Scientist: The target is phosphoribosylpyrophosphate synthetase from Hymenobacter rubripertinctus, possibly just one domain of it, and the binder is a nanobody.

The target sequence is: MHTLPTLSQTLAQLKKAGYTEDFNLHGDYLAGQRSAIRLAPSEFVVDQHFRFEGPSDPADEAVLYAISSARFNLKGTLVNGYGTSSDEATDRLLRAIQQQTP

The starting nanobody is: EVQLQASGGGLVQAGGSLRLSCAASRSLSSFFVMGWYRQAPGKQRELVASITNRGITDYPDSVKGRFAISRDNAENTVYLQMNSLKPEDTAVYYCNTILLDAREFWGQGTQVTVSS

A model of the two together, with the target as the first chain:
Amino acid sequence: MHTLPTLSQTLAQLKKAGYTEDFNLHGDYLAGQRSAIRLAPSEFVVDQHFRFEGPSDPADEAVLYAISSARFNLKGTLVNGYGTSSDEATDRLLRAIQQQTP
Amino acid sequence: EVQLQASGGGLVQAGGSLRLSCAASRSLSSFFVMGWYRQAPGKQRELVASITNRGITDYPDSVKGRFAISRDNAENTVYLQMNSLKPEDTAVYYCNTILLDAREFWGQGTQVTVSS
Repeated sequence: MHTLPTLSQTLAQLKKAGYTEDFNLHGDYLAGQRSAIRLAPSEFVVDQHFRFEGPSDPADEAVLYAISSARFNLKGTLVNGYGTSSDEATDRLLRAIQQQTP
Repeated sequence: EVQLQASGGGLVQAGGSLRLSCAASRSLSSFFVMGWYRQAPGKQRELVASITNRGITDYPDSVKGRFAISRDNAENTVYLQMNSLKPEDTAVYYCNTILLDAREFWGQGTQVTVSS
């Protein structure tokens, strides 16, 4: 029996595999919380993504992105889920991430 | 449902080399990332090399420049070339993979012993 892993289990697996940075969307760049490095859309690649049901509503979806930057020798994760209001720069960044999503 | 078979371990003198192999029971195309880990007695298992399906590699500082991971899609095999071996590299080495759907599978270990 192999159930699909949860978001938290997948985060732990990716961290063990070298995806140790915790990225956040921050206007028009990804911000690394540990390194304080900022990645413009041209400075990162989405290596893979994983989809998970929301915590209280299966129709809500969270997406975990495995992201790397060769320029900064960085690998990390970005969790994005549940529609909320956002500014225009953040929307553009999210669209750029989605267009790279394998 | 994925079987990984690690092999190539053994006894080697310090300064020597070994090449580990990890043969997979299915095409590497379904694997997001394959990694080599090691665990010495009384220590936590640690990553020593990983390679993604896009060819992105990663190494901790302790082995960088001495170890090289590679994959051979035709042979469904991932390799770890270990050069300039040191006694502190002595450990059981394991390969694993994370599939495209996030499931993780581990192979059985192969012992590497580096004598001084």

Numbering runs sequentially along each chain, with no antibody scheme. What does the site look like?

Colleague: The target offers a helical face that includes Q9, T10, Q13, K16 and A17, strands carrying D47, Q48, F50 and K75, and loop residues such as P5 and G18. Every structure and outcome here is computed, and none is measured.

Scientist: Each trial edits the incumbent, the best design so far. The first makes D58N in CDR2, with I98S and L99F in CDR3. D58 forms a salt bridge with target K75, I98 rests on target Q13, and L99 grazes target F50. What happens?

Colleague: The set is predicted to be beneficial and becomes the incumbent. The pose shifts: N58 lies against target A17 and G18, S98 hydrogen-bonds to target Q13 and K16, and F99 brushes Q13. Binder N53 gains a hydrogen bond to target Q48, while binder F32 trades target Y19, D47 and Q48 for Q13. The new hydrogen bonds may outweigh the lost salt bridge, but no single edit can take the credit.

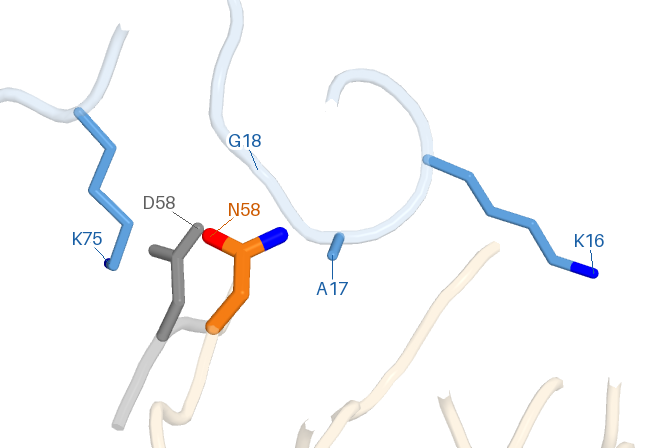
D58N beside target K16, A17, G18 and K75, with the old side chain gray, the new one orange and target residues blue. Dashes in these pictures mark polar contacts in a single prediction; the text counts only contacts that most of the models share.

Scientist: Next come N53T and I56Y in CDR2, and R103E in CDR3. N53 has that bond to target Q48, I56 sits against target D47 and K75, and R103 has no consistent contact.

Colleague: This is expected to be a much weaker binder, with no reliable pose. Threonine may fall short of Q48, or tyrosine may crowd its neighbors, but the effects cannot be separated.

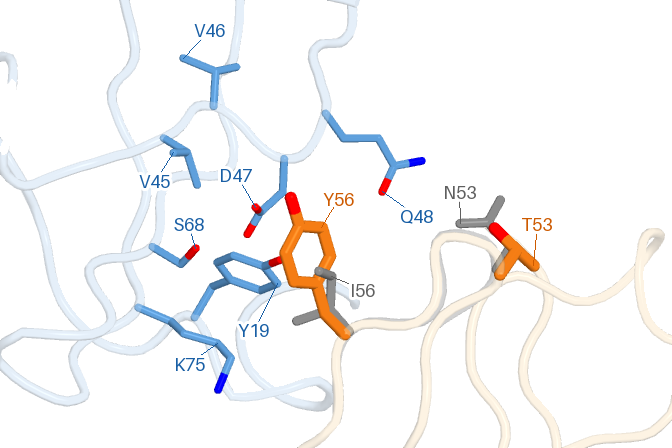
I56Y and N53T overlaid on the incumbent's pose, near target D47, Q48 and K75.

Scientist: What about S50G and R54G in CDR2? S50 only skims target K16 and A17, while R54 leans on target Q48.

Colleague: The pair is predicted to be strongly deleterious, leaving the binder's placement uncertain. Two glycines remove side-chain contact and could also loosen the loop.

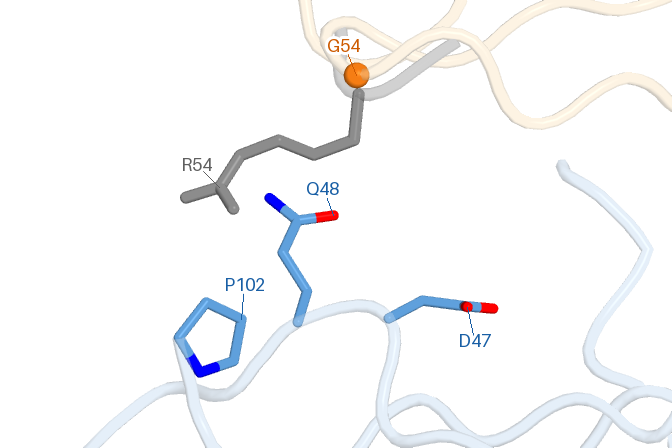
R54G overlaid on the incumbent's pose, with target D47, Q48 and P102.

Scientist: Take I56K with the CDR3 edits L100H and D101I. I56 touches target D47 and K75, L100 nestles against target P5 and F50, and D101's backbone hydrogen-bonds to target Q9.

Colleague: Far weaker binding is expected, and no dependable pose emerges. Lysine could be repelled by target K75, and histidine is polar for a proline and phenylalanine surface. Any of the three edits might be responsible.

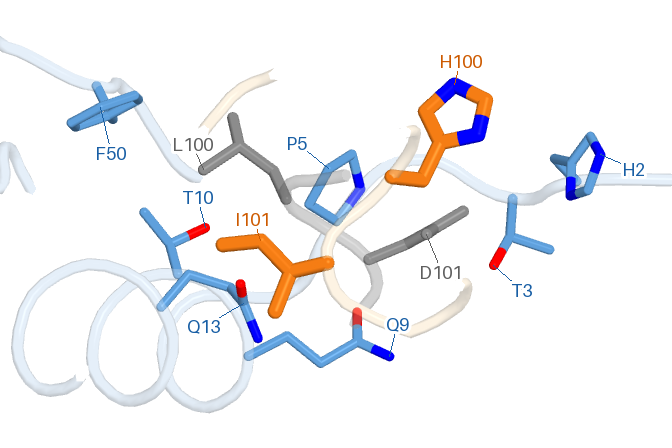
L100H and D101I overlaid on the incumbent's pose, near target P5, Q9 and F50.

Scientist: And L100G alone, removing the side chain that meets target P5 and F50?

Colleague: That edit is predicted to be highly deleterious, with no trustworthy pose. The leucine probably anchors CDR3 on this hydrophobic patch, although glycine's flexibility could also contribute.

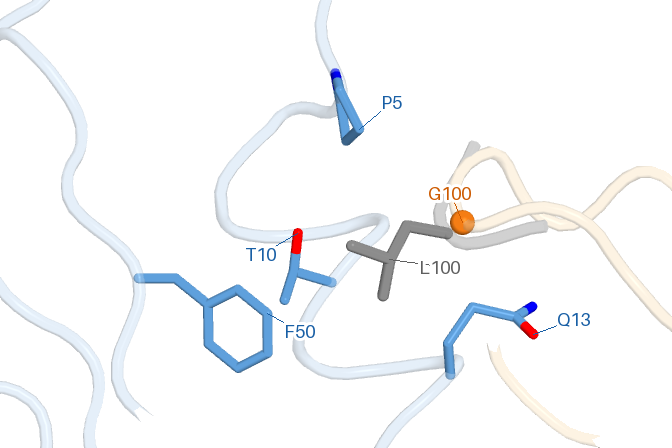
L100G overlaid on the incumbent's pose, with target P5, T10, Q13 and F50.

Scientist: Now T52S and N53E in CDR2, plus D101Q. T52 grazes target A17, N53 bonds to target Q48, and D101 reaches target Q9 through its backbone.

Colleague: The variant is expected to bind much more weakly and cannot be placed with confidence. Glutamate would bring a negative charge near target D47, which is one possible cause among three edits.

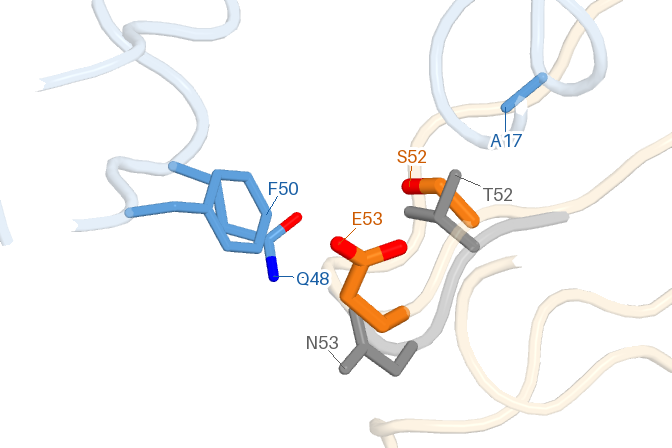
N53E and T52S overlaid on the incumbent's pose, with target A17, Q48 and F50.

Scientist: N96, at the base of CDR3, hydrogen-bonds to target K16. How does N96D fare?

Colleague: It is predicted to be severely deleterious, and the pose becomes unreliable. Aspartate looks like a natural partner for lysine, so the contacts do not explain this. A charge may be costly to bury here, or the amide may support the loop.

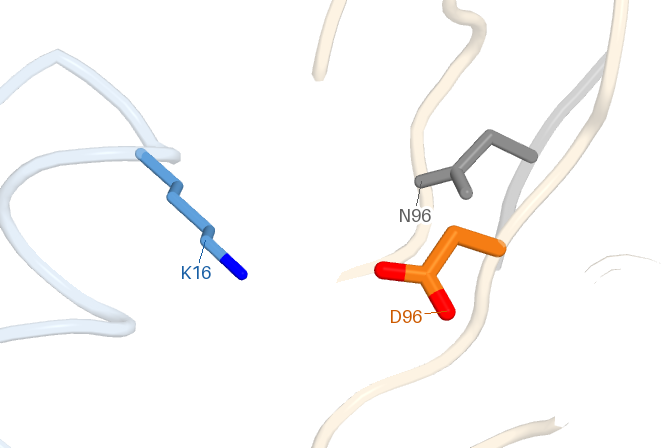
N96D beside target K16.

Scientist: What does D101L do by itself, given that D101's bond to target Q9 comes from the backbone?

Colleague: A much weaker binder is expected, without a credible pose. Leucine has the same backbone groups, so that bond alone does not account for it. The aspartate side chain may help shape CDR3 or suit its exposure to water.

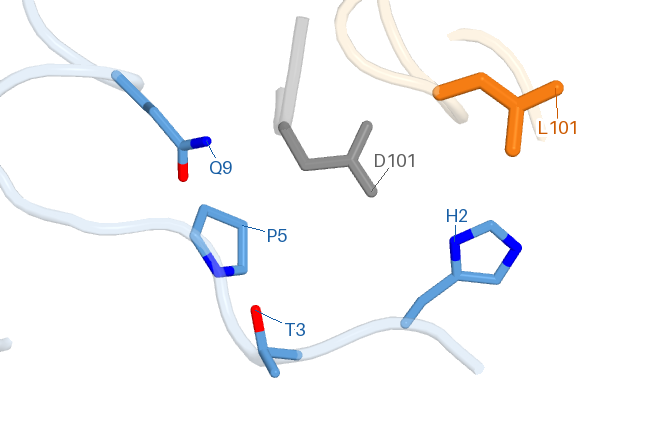
D101L overlaid on the incumbent's pose, with target H2, T3, P5 and Q9.

Scientist: Consider T57Y and N58Y in CDR2, together with D101Q. The backbones of T57 and D101 bond to target K75 and Q9 respectively, and N58 rests on target A17 and G18.

Colleague: Together they are predicted to be very deleterious, and no pose is convincing. Adjacent tyrosines may be too bulky for this close approach, though replacing D101 could be enough on its own.

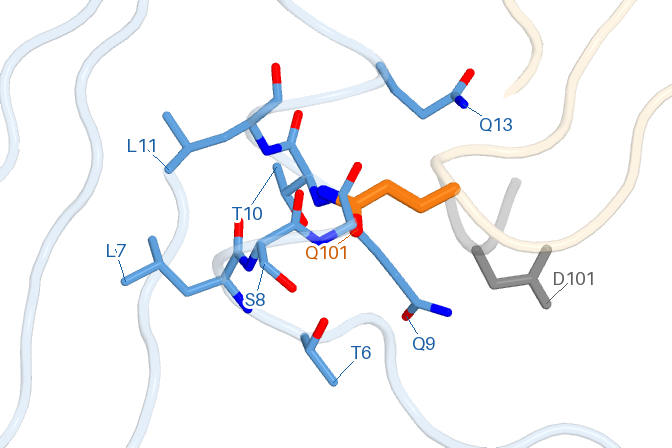
D101Q overlaid on the incumbent's pose, near target Q9, T10 and Q13.

Scientist: Within CDR3, what about F99L, D101E and A102Q? F99 and A102 just brush target Q13, and D101 has its backbone bond to target Q9.

Colleague: Binding is expected to be far weaker, with the placement unresolved. Glutamate keeps the charge at 101, so charge alone does not appear to protect the loop, but the other two edits cloud that inference.

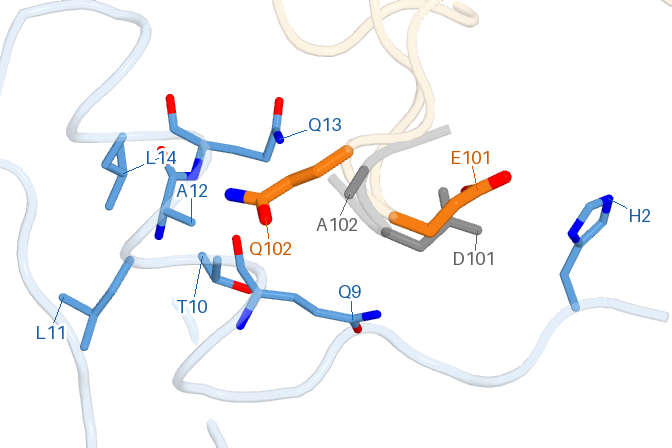
D101E and A102Q overlaid on the incumbent's pose, near target Q9, T10 and Q13.

Scientist: L100A puts a methyl group where leucine contacts target P5 and F50. What is the prediction?

Colleague: It is predicted to be sharply deleterious, again lacking a reliable pose. Alanine is less flexible than glycine yet fares badly too, which points to lost hydrophobic packing as the shared cause.

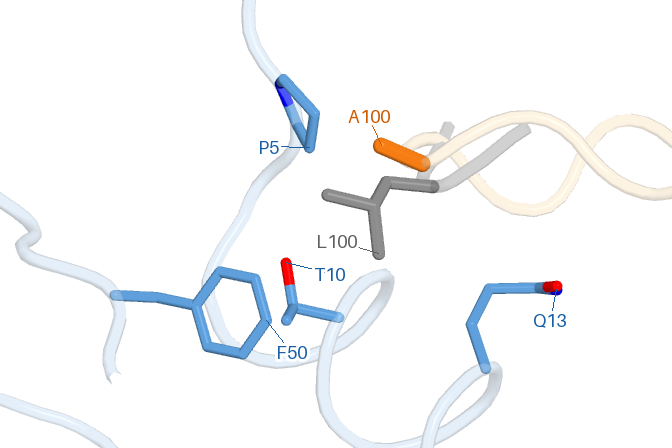
L100A overlaid on the incumbent's pose, with target P5, T10, Q13 and F50.

Scientist: Then there are S98T and F99S. S98 hydrogen-bonds to target Q13 and K16, and F99 has only a glancing contact with Q13.

Colleague: This design is expected to be a far weaker binder, and its pose is in doubt. Threonine keeps the hydroxyl, but its methyl group could misalign it. Alternatively, the ring at 99 may brace the loop.

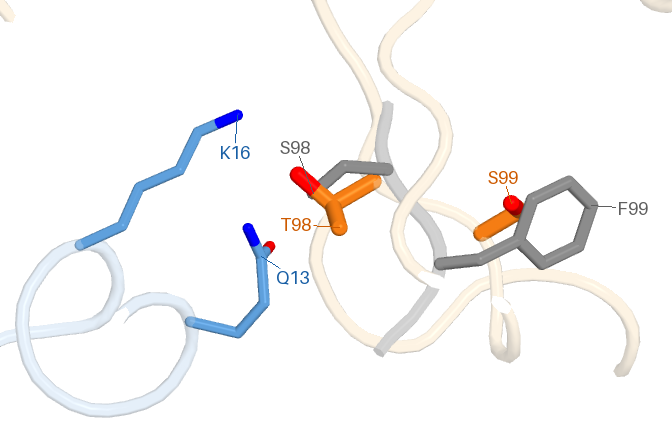
S98T and F99S overlaid on the incumbent's pose, with target Q13 and K16.

Scientist: How about R54L with L100K? R54 lies along target Q48, and L100 against target P5 and F50.

Colleague: The combination is predicted to be heavily deleterious, with no settled pose. Lysine brings a charge to a hydrophobic patch, while leucine at 54 removes a positive charge near target D47. Either could hurt.

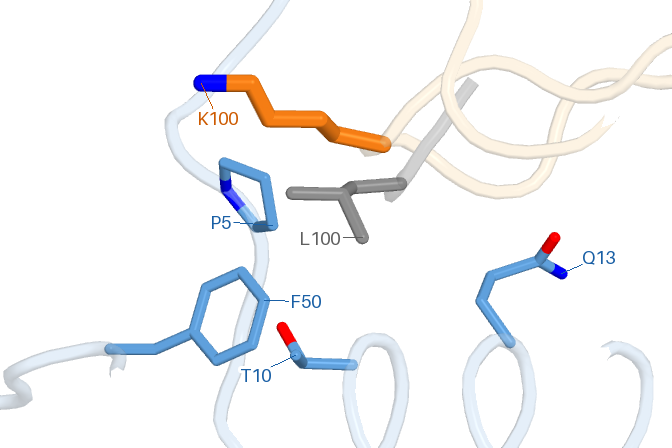
L100K overlaid on the incumbent's pose, with target P5, T10, Q13 and F50.

Scientist: And L100M, at that same contact with target P5 and F50?

Colleague: It is expected to be a weaker binder, though the drop is smaller than with glycine or alanine. M100 keeps P5 and F50 and also reaches target T10 and Q13. Touching more residues need not mean fitting better: leucine's compact, branched shape probably suits the patch more than a flexible chain does. The incumbent stays.

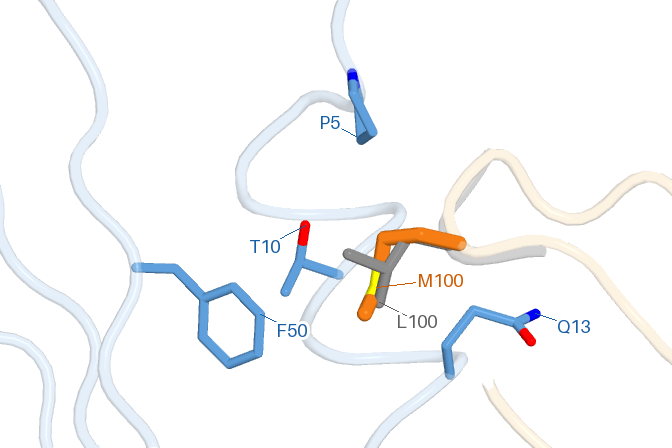
L100M with target P5, T10, Q13 and F50.

Scientist: Next are I56V and F99Y. I56 packs against target D47 and K75, and F99 skims target Q13.

Colleague: The pair is predicted to be beneficial, and both edits enter the new incumbent. V56 and Y99 touch the same target residues as before, so the contacts offer no explanation. Valine may fit more easily, or tyrosine's hydroxyl may suit an exposed position.

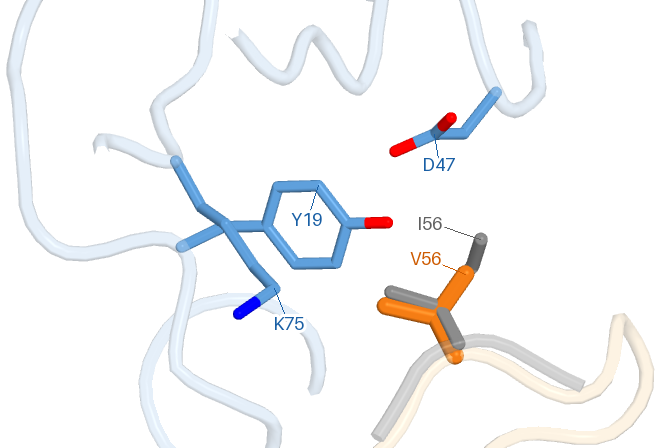
I56V with target Y19, D47 and K75.

Scientist: In CDR1, V33 sits against target K16. What does V33L do?

Colleague: It is expected to give a stronger binder and is carried forward. L33 covers both K16 and target A17, so its longer side chain probably fills space against the helix. Binder N96 and S98 both lose their hydrogen bonds to K16, suggesting that this packing is worth more than those bonds.

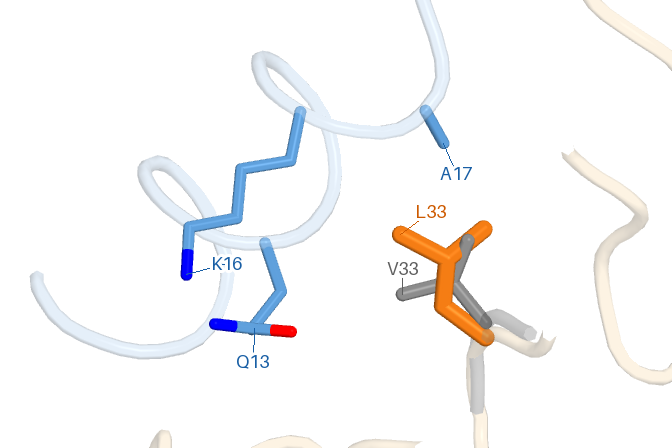
V33L with target Q13, K16 and A17.

Scientist: What about N58Y, S98E and Y99L? N58 now rests on target A17, S98 bonds to target Q13, and Y99 grazes Q13.

Colleague: These are predicted to be strongly deleterious, with no secure pose, so the incumbent stands. Larger residues at 58 and 98 may crowd the target, and the ring at 99 is gone. Their individual effects are unknown.

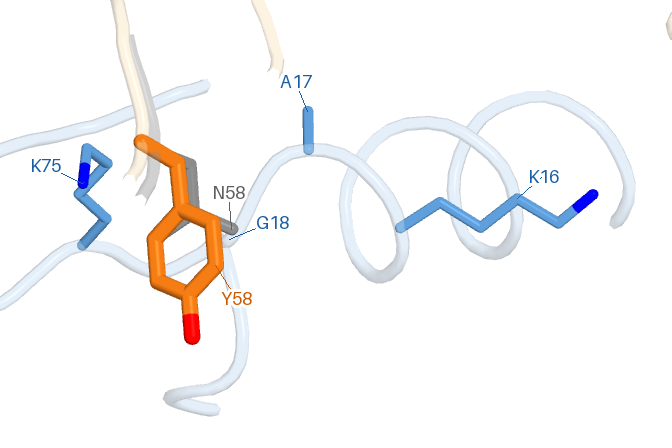
N58Y overlaid on the incumbent's pose, with target K16, A17, G18 and K75.

Scientist: Which design is best overall?

Colleague: The one carrying V33L, I56V, D58N, I98S and L99Y relative to the start. It is expected to be a much stronger binder than the starting nanobody, and its interface is modelled with confidence.

Its sequence is: EVQLQASGGGLVQAGGSLRLSCAASRSLSSFFLMGWYRQAPGKQRELVASITNRGVTNYPDSVKGRFAISRDNAENTVYLQMNSLKPEDTAVYYCNTSYLDAREFWGQGTQVTVSS

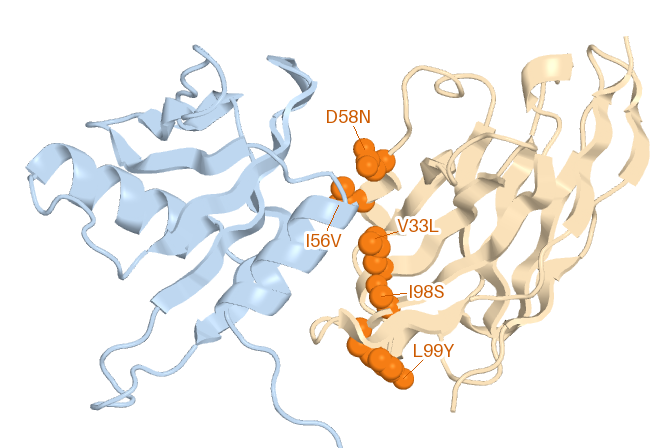
The final complex, with the target pale blue, the binder pale orange and side chains that differ from the start as orange spheres.

Scientist: So what does this target want from a binder?

Colleague: The predictions favor hydrophobic packing in two places. Binder L100 meets target P5 and F50, where glycine, alanine and even methionine do worse. Binder F32 and L33 cover the helix around target Q13, L14, K16 and A17, with leucine preferred to valine at 33.

Polar contacts surround that packing. Binder S98 bonds to target Q13, the backbone of binder D101 to target Q9, and binder E104 forms a salt bridge with target K16. In CDR2, N53 bonds to target Q48, R54 to the backbone of target D47, and the backbone of T57 to target K75.

The favored designs also keep N96 and D101, modest side chains at 56, 58 and 98, and an aromatic ring at 99, although the evidence for those last four positions comes only from combined edits. The predictions argue against shrinking L100, putting aspartate at 96 or putting leucine at 101, and, less certainly, against adding bulk or glycines to CDR2.